The target is 1-acyl-sn-glycerol-3-phosphate acyltransferase from Micrococcales.

Target sequence: MAARSRGQRVQPDDIYRWGPIWSRRVGWALDHLWWNTEVHGAANVPTTGPVIIASNHTGIVDGPVLHGALPRGSHVLVKQEFFDSKIGFLMTWAGQIPVDRASGRAALAVAKAMLDEGRVVGIFPEGTRGRGDVSEVRAGVAWLAVNTGAPVVPAACLGTRRSGDTRGYVPPPRAKLHVVLGEPIPMAMPDGATRRERMSHAMDAIGAGLAAHVATAVALTGVALPASASDPTTAGSGPDPVGPIDSVGLAPGEKGE

Starting nanobody, numbered sequentially along the chain: QVQLQESGGGLVQAGGSLRLSCVASGRPISKYVMVWFRQAPGKERKFVAAIYREYTFYAESVKGRFTISRDNAKNTVHLQMNSLKPEDTAVYYCHSYDEDDEPQYWGKGTQVTVSS

The two are predicted to dock like this:
Amino acid sequence: MAARSRGQRVQPDDIYRWGPIWSRRVGWALDHLWWNTEVHGAANVPTTGPVIIASNHTGIVDGPVLHGALPRGSHVLVKQEFFDSKIGFLMTWAGQIPVDRASGRAALAVAKAMLDEGRVVGIFPEGTRGRGDVSEVRAGVAWLAVNTGAPVVPAACLGTRRSGDTRGYVPPPRAKLHVVLGEPIPMAMPDGATRRERMSHAMDAIGAGLAAHVATAVALTGVALPASASDPTTAGSGPDPVGPIDSVGLAPGEKGE
Amino acid sequence: QVQLQESGGGLVQAGGSLRLSCVASGRPISKYVMVWFRQAPGKERKFVAAIYREYTFYAESVKGRFTISRDNAKNTVHLQMNSLKPEDTAVYYCHSYDEDDEPQYWGKGTQVTVSS
Repeated sequence: MAARSRGQRVQPDDIYRWGPIWSRRVGWALDHLWWNTEVHGAANVPTTGPVIIASNHTGIVDGPVLHGALPRGSHVLVKQEFFDSKIGFLMTWAGQIPVDRASGRAALAVAKAMLDEGRVVGIFPEGTRGRGDVSEVRAGVAWLAVNTGAPVVPAACLGTRRSGDTRGYVPPPRAKLHVVLGEPIPMAMPDGATRRERMSHAMDAIGAGLAAHVATAVALTGVALPASASDPTTAGSGPDPVGPIDSVGLAPGEKGE
Repeated sequence: QVQLQESGGGLVQAGGSLRLSCVASGRPISKYVMVWFRQAPGKERKFVAAIYREYTFYAESVKGRFTISRDNAKNTVHLQMNSLKPEDTAVYYCHSYDEDDEPQYWGKGTQVTVSS
């Protein structure tokens, strides 16, 4: 496998297949030694064959946190700017898949190649860090699911960014984080569906399934998503609801519908 | 404010059926994720089933036996539980997720006991 220069399309041969072996263990150490990550539902990830892990995305560390929480090594689609940093060679050696605006289609082709080899691919269907409530799903995850037939396992990363934190926030040492892995999202279509119908259905099912899973994960852990305030940090921090899961909810706030 | 009230629990023999209901007030359930959880004595609360829009989701342990549905006109979510097993014995809770990071809404729970 060869490193590529900036601006060239990523190719399947650029991805180190052995990279996830060591990098998952590094992710594990970050999750359990540096931070204090609880992993729920790891048994929901098929032990063999291709798997798409679709996760909400709120914090800059969601990639390594997710990767280290999985029971198998994975190839995560990661923004190109992380590969361009001084330590970006570690991302390359870890076997992760770079994505930018110029290489998005190429990155999906590489992800498909990994899935065709029976590997695990991690993807953040929202395409960017946000509230993590899965308000929109990009076509890339649906394209992978339709074209590979790989099961889509929803994941929720919680606690990696809190209300009022910037998008570049890095949790302090020993911070309590959560990764919640759910049952594969049902996406079956009747025979005879057109490709466009399969794509549209997959997008909608993945979006709904991940949204339902994130809601379930919030309820299970008691860890709230970041507030829906503007992109700049906003002084709207409420109490962190990391507490008793069995608590009855308080009066509702603004719901936005 | 949102209030949830579960009903329909009881004692049933293995292989029997029960239908749980969760009546919501304060918000239309059609716009939110509605989830059933269960908690056995001394155990952690576990996911059972969820409904969002036209999609339903189930834990593997209940798939094929339980059916979640909703009645938007009555603002009620149902959990039809068939082929009950002693392992299904638990308090069943209805839950509604609020997107605005407000505290989560839970019902008080309804006891389901399955005797062998």

All structures and effects described here come from computation, not from laboratory measurement.

## Design 1: E102L

Q: The starting nanobody is the first template. Its Glu102, in CDR3, has no stable contact with the target. What does leucine do there?

A: The design ranks about the same, so the template stays. Leu102 finds no partner either. The pose shifts, and the binder's Glu99 loses both a backbone hydrogen bond to target Arg131 and an unfavorable proximity to target Asp133, changes that may offset each other.

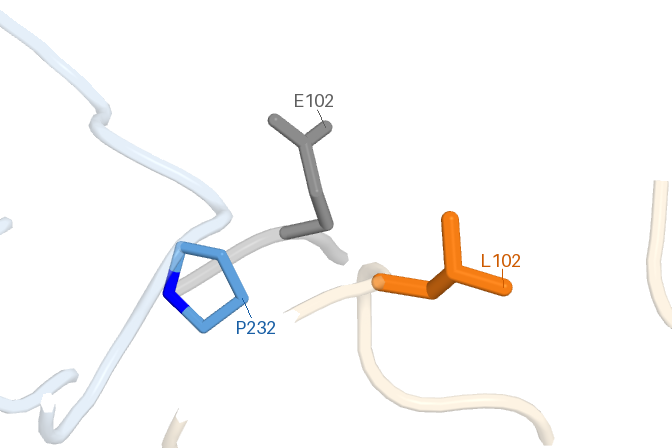
E102L near target Pro232, with the old binder overlaid on the new pose, the old side chain gray, the new one orange and target residues blue. Only one of the repeated predictions is pictured each time, with dashes for its possible hydrogen bonds; the text goes by what most predictions agree on, which may be fewer bonds.

## Design 2: Y32D

Q: Tyr32, in the binder's CDR1, makes no lasting target contact. Does aspartate change anything?

A: The calculation favors it, and this design becomes the template. The pose shifts, but Asp32 also stays off the target, so its contacts do not explain the gain.

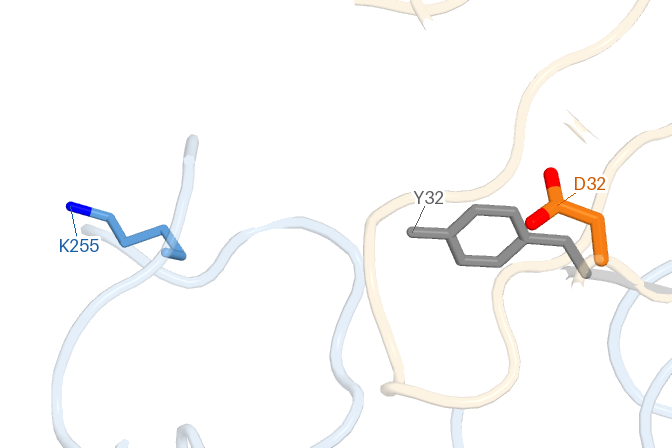
Y32D, with target Lys255.

## Design 3: R53W and D101T

Q: Arg53 in CDR2 hydrogen-bonds to the backbone of target Asp204, while Asp101 in CDR3 grazes target Ser228. How do tryptophan and threonine fare in their places?

A: The design is a poorer predicted binder and is dropped. The pose moves, and neither new residue holds a contact. Losing the arginine's hydrogen bond is a plausible cause, though the mutations are not tested separately.

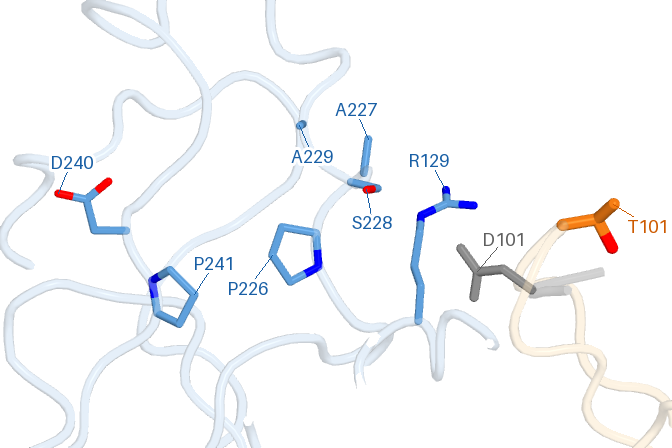
D101T, with target residues including Arg129, Ser228 and Asp240.

## Design 4: Y55F and Y105N

Q: Tyr55 in CDR2 lies against target Asp204, Ala205 and Ala208, and Tyr105 in CDR3 has no regular partner. What follows when they become phenylalanine and asparagine?

A: The nanobody is predicted to bind more tightly, and both mutations enter the template. Phe55 keeps the same neighbors without the hydroxyl, and Asn105 remains free. In the shifted pose, the binder's Pro103 settles against target Val218, Gly222 and Ala224. This added nonpolar packing may explain the gain, but neither mutation can be credited alone.

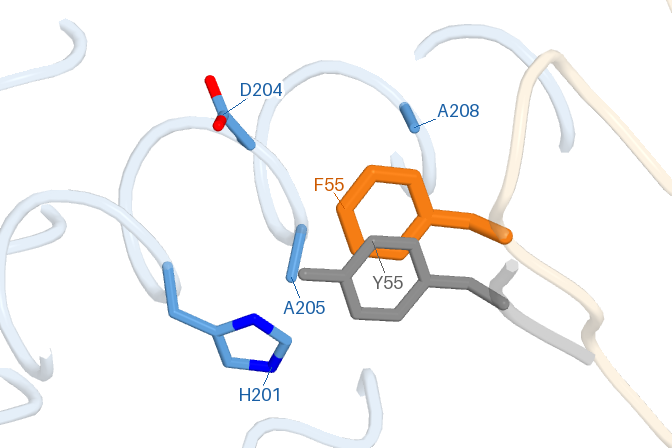
Y55F, with target His201, Asp204, Ala205 and Ala208.

## Design 5: E54G

Q: Glu54 in CDR2 has no consistent target contact in this template. What happens when glycine removes its side chain?

A: The design ranks better and is the new template. Gly54 makes no contact itself, but the pose shifts and neighboring Phe55 now reaches target His201. Shedding a negative charge may help, since Glu54 lay near target Asp204 in the starting design.

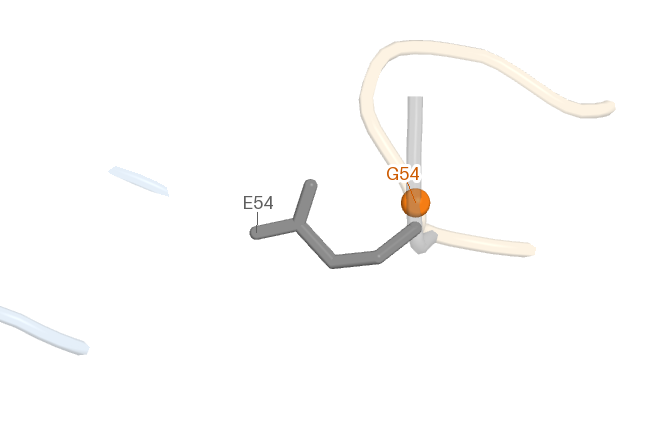
E54G, with no target residue near enough to draw.

## Design 6: Y58K and Y97E

Q: Tyr58 in CDR2 only brushes target Glu183, whereas Tyr97 in CDR3 rests on target Ala215 and Val218. What is the effect of lysine at 58 and glutamate at 97?

A: Predicted binding is weaker, and the template is unchanged. Lys58 remains marginal, and Glu97 loses the tyrosine's contacts. The likelier culprit is Y97E, because a carboxylate is a poor substitute for a ring on a nonpolar patch.

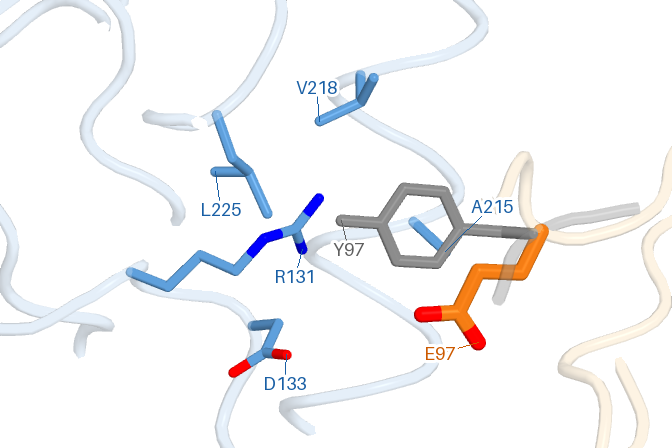
Y97E, with target Arg131, Asp133, Ala215, Val218 and Leu225.

## Design 7: V33A and F57W

Q: Val33 in CDR1 touches target Ala212 and Ala215. Phe57 in CDR2 covers target Pro186, Ala208, Gly209 and Ala212. What comes of shrinking the first to alanine and enlarging the second to tryptophan?

A: The pair is strongly disfavored by the calculation and is discarded. The binder cannot be placed reliably, so no new contacts can be read. Alanine might leave a gap, or tryptophan might crowd the helix.

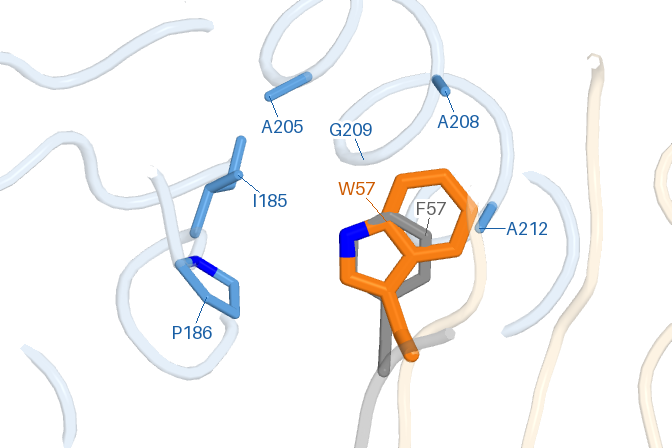
F57W, with target residues including Pro186, Ala208, Gly209 and Ala212.

## Design 8: F57Y

Q: Tyrosine adds just a hydroxyl to the Phe57 ring that sits over target Pro186, Ala208, Gly209 and Ala212. How does it compare?

A: It ranks worse, so phenylalanine stays. Tyr57 keeps those contacts and adds a hydrogen bond to the backbone of target Gly209. Elsewhere, the binder's His95 leaves target Ala219 and its Tyr97 leaves target Val218. The new bond may not repay the cost of taking a hydroxyl out of water.

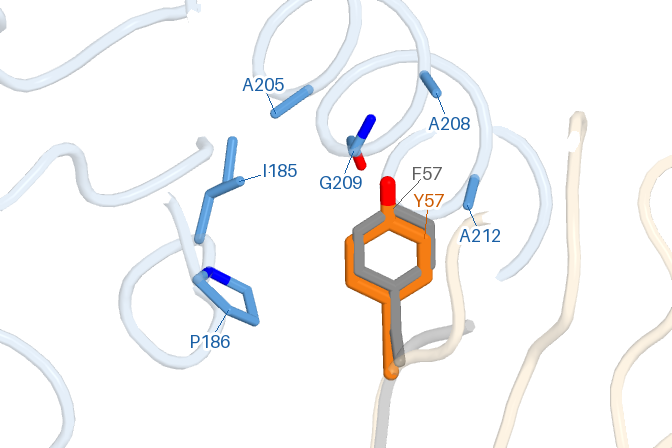
F57Y, with target residues including Pro186, Ala208, Gly209 and Ala212.

## Design 9: F55T and Y58H

Q: The binder's Phe55 spans target His201, Asp204, Ala205 and Ala208, and its Tyr58 skims target Glu183. What do threonine and histidine do in these positions?

A: They give a much poorer predicted binder and are not kept. Thr55 reaches only target Ala208, while His58 is as peripheral as the tyrosine. The loss probably comes from replacing a broad ring with a side chain too short to cover that stretch of helix.

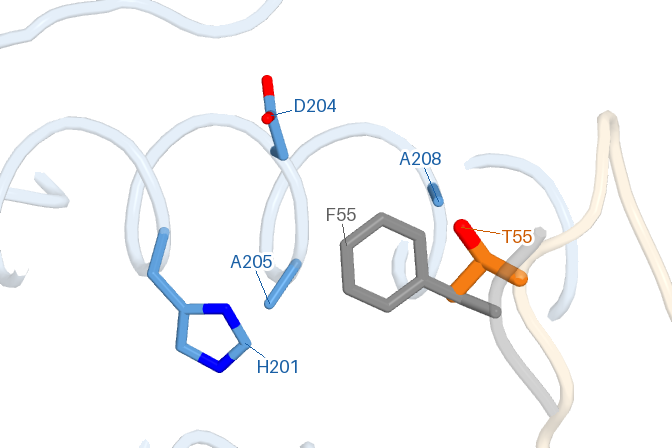
F55T, with target His201, Asp204, Ala205 and Ala208.

## Design 10: F57L and Y58P

Q: Leucine replaces the binder's Phe57, which contacts target Pro186, Ala208, Gly209 and Ala212, and proline replaces Tyr58, at the fringe of target Glu183. Where does this design rank?

A: It is about level with the template, which stays. Leu57 retains target Pro186 and Gly209, and Pro58 remains at the fringe. The binder's His95 and Tyr97 lose target Ala219 and Val218, respectively. Despite fewer contacts, a smaller nonpolar side chain seems tolerable at 57, at least beside proline.

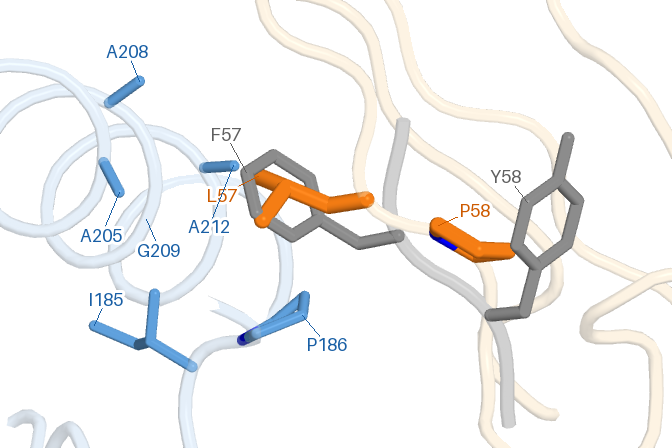
F57L and Y58P, with target residues including Pro186, Ala208, Gly209 and Ala212.

## Design 11: Y52R

Q: Tyr52 in CDR2 leans on target Ala208 and Ala211. What is the result of putting arginine there?

A: The nanobody is predicted to bind far more weakly, and tyrosine is retained. No trustworthy pose emerges. Presumably the alanines suit a flat ring, and offer a flexible, charged side chain nothing to pair with.

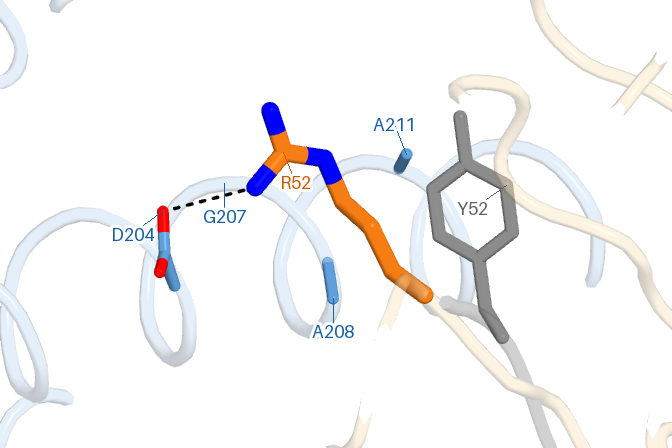
Y52R, with target Asp204, Gly207, Ala208 and Ala211.

## Design 12: A50W and F55K

Q: Ala50 in CDR2 just reaches target Ala212, and Phe55 lies along target His201, Asp204, Ala205 and Ala208. How does the binder do with tryptophan at 50 and lysine at 55?

A: It ranks far worse, leaving the template in place. Lys55 loses target His201, although it and the binder's Arg53 both form salt bridges with target Asp204. Trp50 moves onto target Gly209 and Ala212, while the binder's Phe57 leaves those residues and Ala208 for target Glu183. Tryptophan appears to displace Phe57, and the salt bridges do not rescue the design.

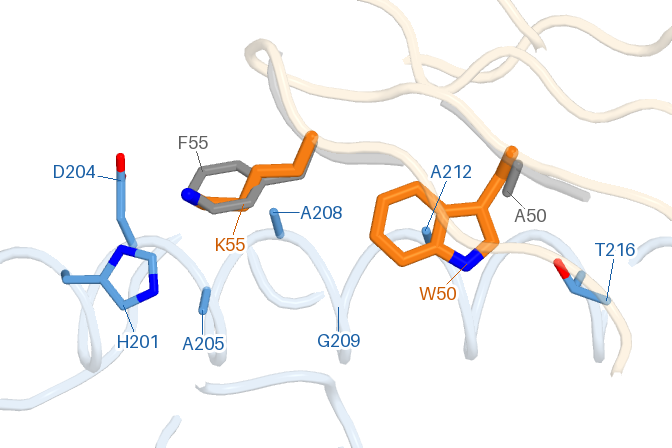
F55K and A50W, with target residues including His201, Asp204, Gly209 and Ala212.

## Design 13: G54S and P103E

Q: The binder's Gly54 has no target partner, while its Pro103 nestles against target Val218, Gly222 and Ala224. What changes with serine and glutamate, respectively?

A: The ranking hardly moves, and neither mutation is adopted. Neither new residue keeps a contact, but the binder's Glu102 now meets target Leu225, perhaps making up for the proline's lost packing.

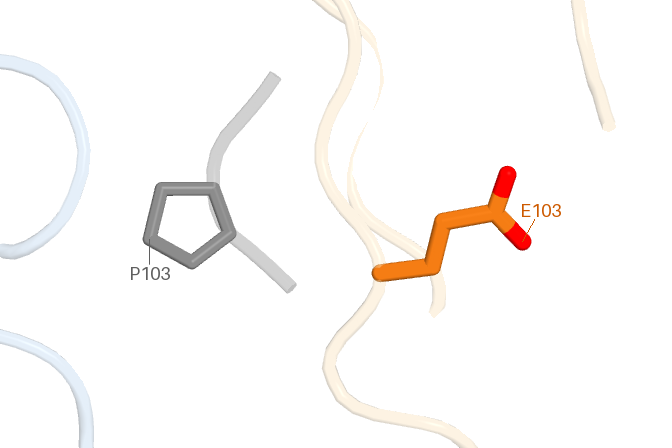
P103E, with the old binder overlaid on the new pose and no target residue near enough to draw.

## Design 14: V33A and F55D

Q: Alanine replaces the binder's Val33, on target Ala212 and Ala215, and aspartate replaces Phe55, on target His201, Asp204, Ala205 and Ala208. What does the calculation make of this?

A: It disfavors the design heavily, and the template stands. There is no dependable pose. Asp55 would give up the ring and bring a like charge toward target Asp204. V33A also appears in design 7, which makes it suspect, but it is never tested alone.

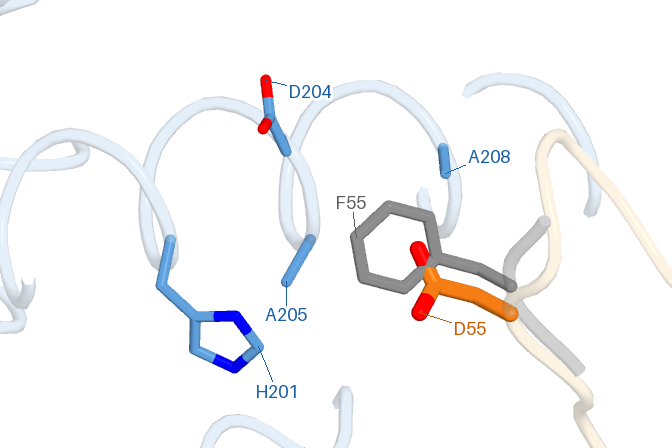
F55D, with target His201, Asp204, Ala205 and Ala208.

## Design 15: E99L and D101L

Q: In CDR3, Glu99 hydrogen-bonds through its backbone to target Arg131, which Asp101 touches only lightly. What if both become leucine?

A: The result is a better predicted binder and becomes the template. Leu99 preserves the backbone bond, and Leu101 fits against target Asp133, Ala215 and Leu225. New packing and less negative charge near that aspartate probably help, though the mutations' shares are unknown. The binder's His95 and Tyr97 again lose target Ala219 and Val218, so those contacts appear dispensable.

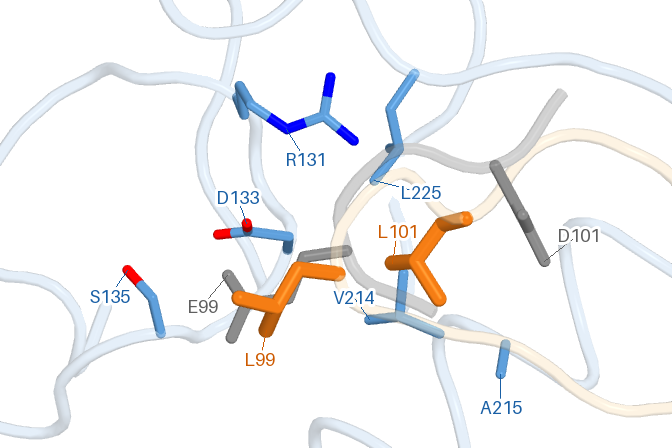
D101L and E99L, with target residues including Arg131, Asp133, Ala215 and Leu225.

## Design 16: D100Q

Q: Asp100 in CDR3 also makes a backbone hydrogen bond to target Arg131. Does glutamine make a difference?

A: Predicted binding is essentially unchanged, so aspartate stays. Gln100 keeps the bond, as expected for an interaction made by the main chain.

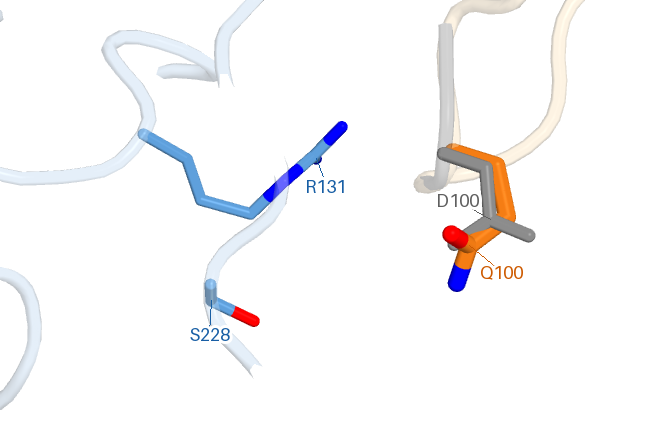
D100Q, with target Arg131 and Ser228.

## What the target wants

Design 15 is the best overall, carrying Y32D, E54G, Y55F, E99L, D101L and Y105N. It ranks far better than the starting nanobody, and its interface is predicted with confidence.

Final sequence: QVQLQESGGGLVQAGGSLRLSCVASGRPISKDVMVWFRQAPGKERKFVAAIYRGFTFYAESVKGRFTISRDNAKNTVHLQMNSLKPEDTAVYYCHSYDLDLEPQNWGKGTQVTVSS

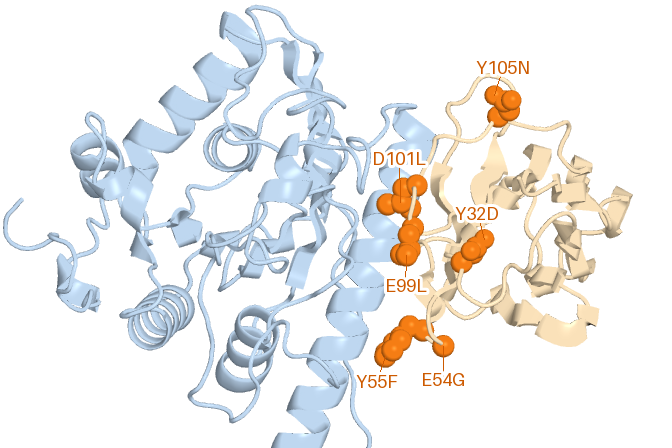
The final complex, with the target pale blue, the binder pale orange and the mutated side chains as orange spheres.

The predictions favor nonpolar coverage of the target's alanine-rich helix from His201 to Leu220. In the binder's CDR2, that means aromatic rings at 52 and 55 and phenylalanine at 57, where leucine may also serve. Binder Val33 and Tyr97 cover the helix around target Ala215 and seem worth keeping. Framework Phe37, Phe47 and Trp106, never mutated here, cover target Thr216, Ala219 and Leu220.

In CDR3, the favored design places leucine at 101 against target Ala215 and Leu225. Positions 99 and 100 hold target Arg131 through their backbones and accept other side chains, and Pro103 appears replaceable.

The calculations disfavor arginine at binder position 52, a hydroxyl on the ring at 57, and designs with short or charged residues at 55, glutamate at 97, alanine at 33 or tryptophan at 50, 53 or 57, although most of these come from paired mutations. Against this surface, an extra hydrogen bond or salt bridge is not predicted to be enough when nonpolar packing suffers.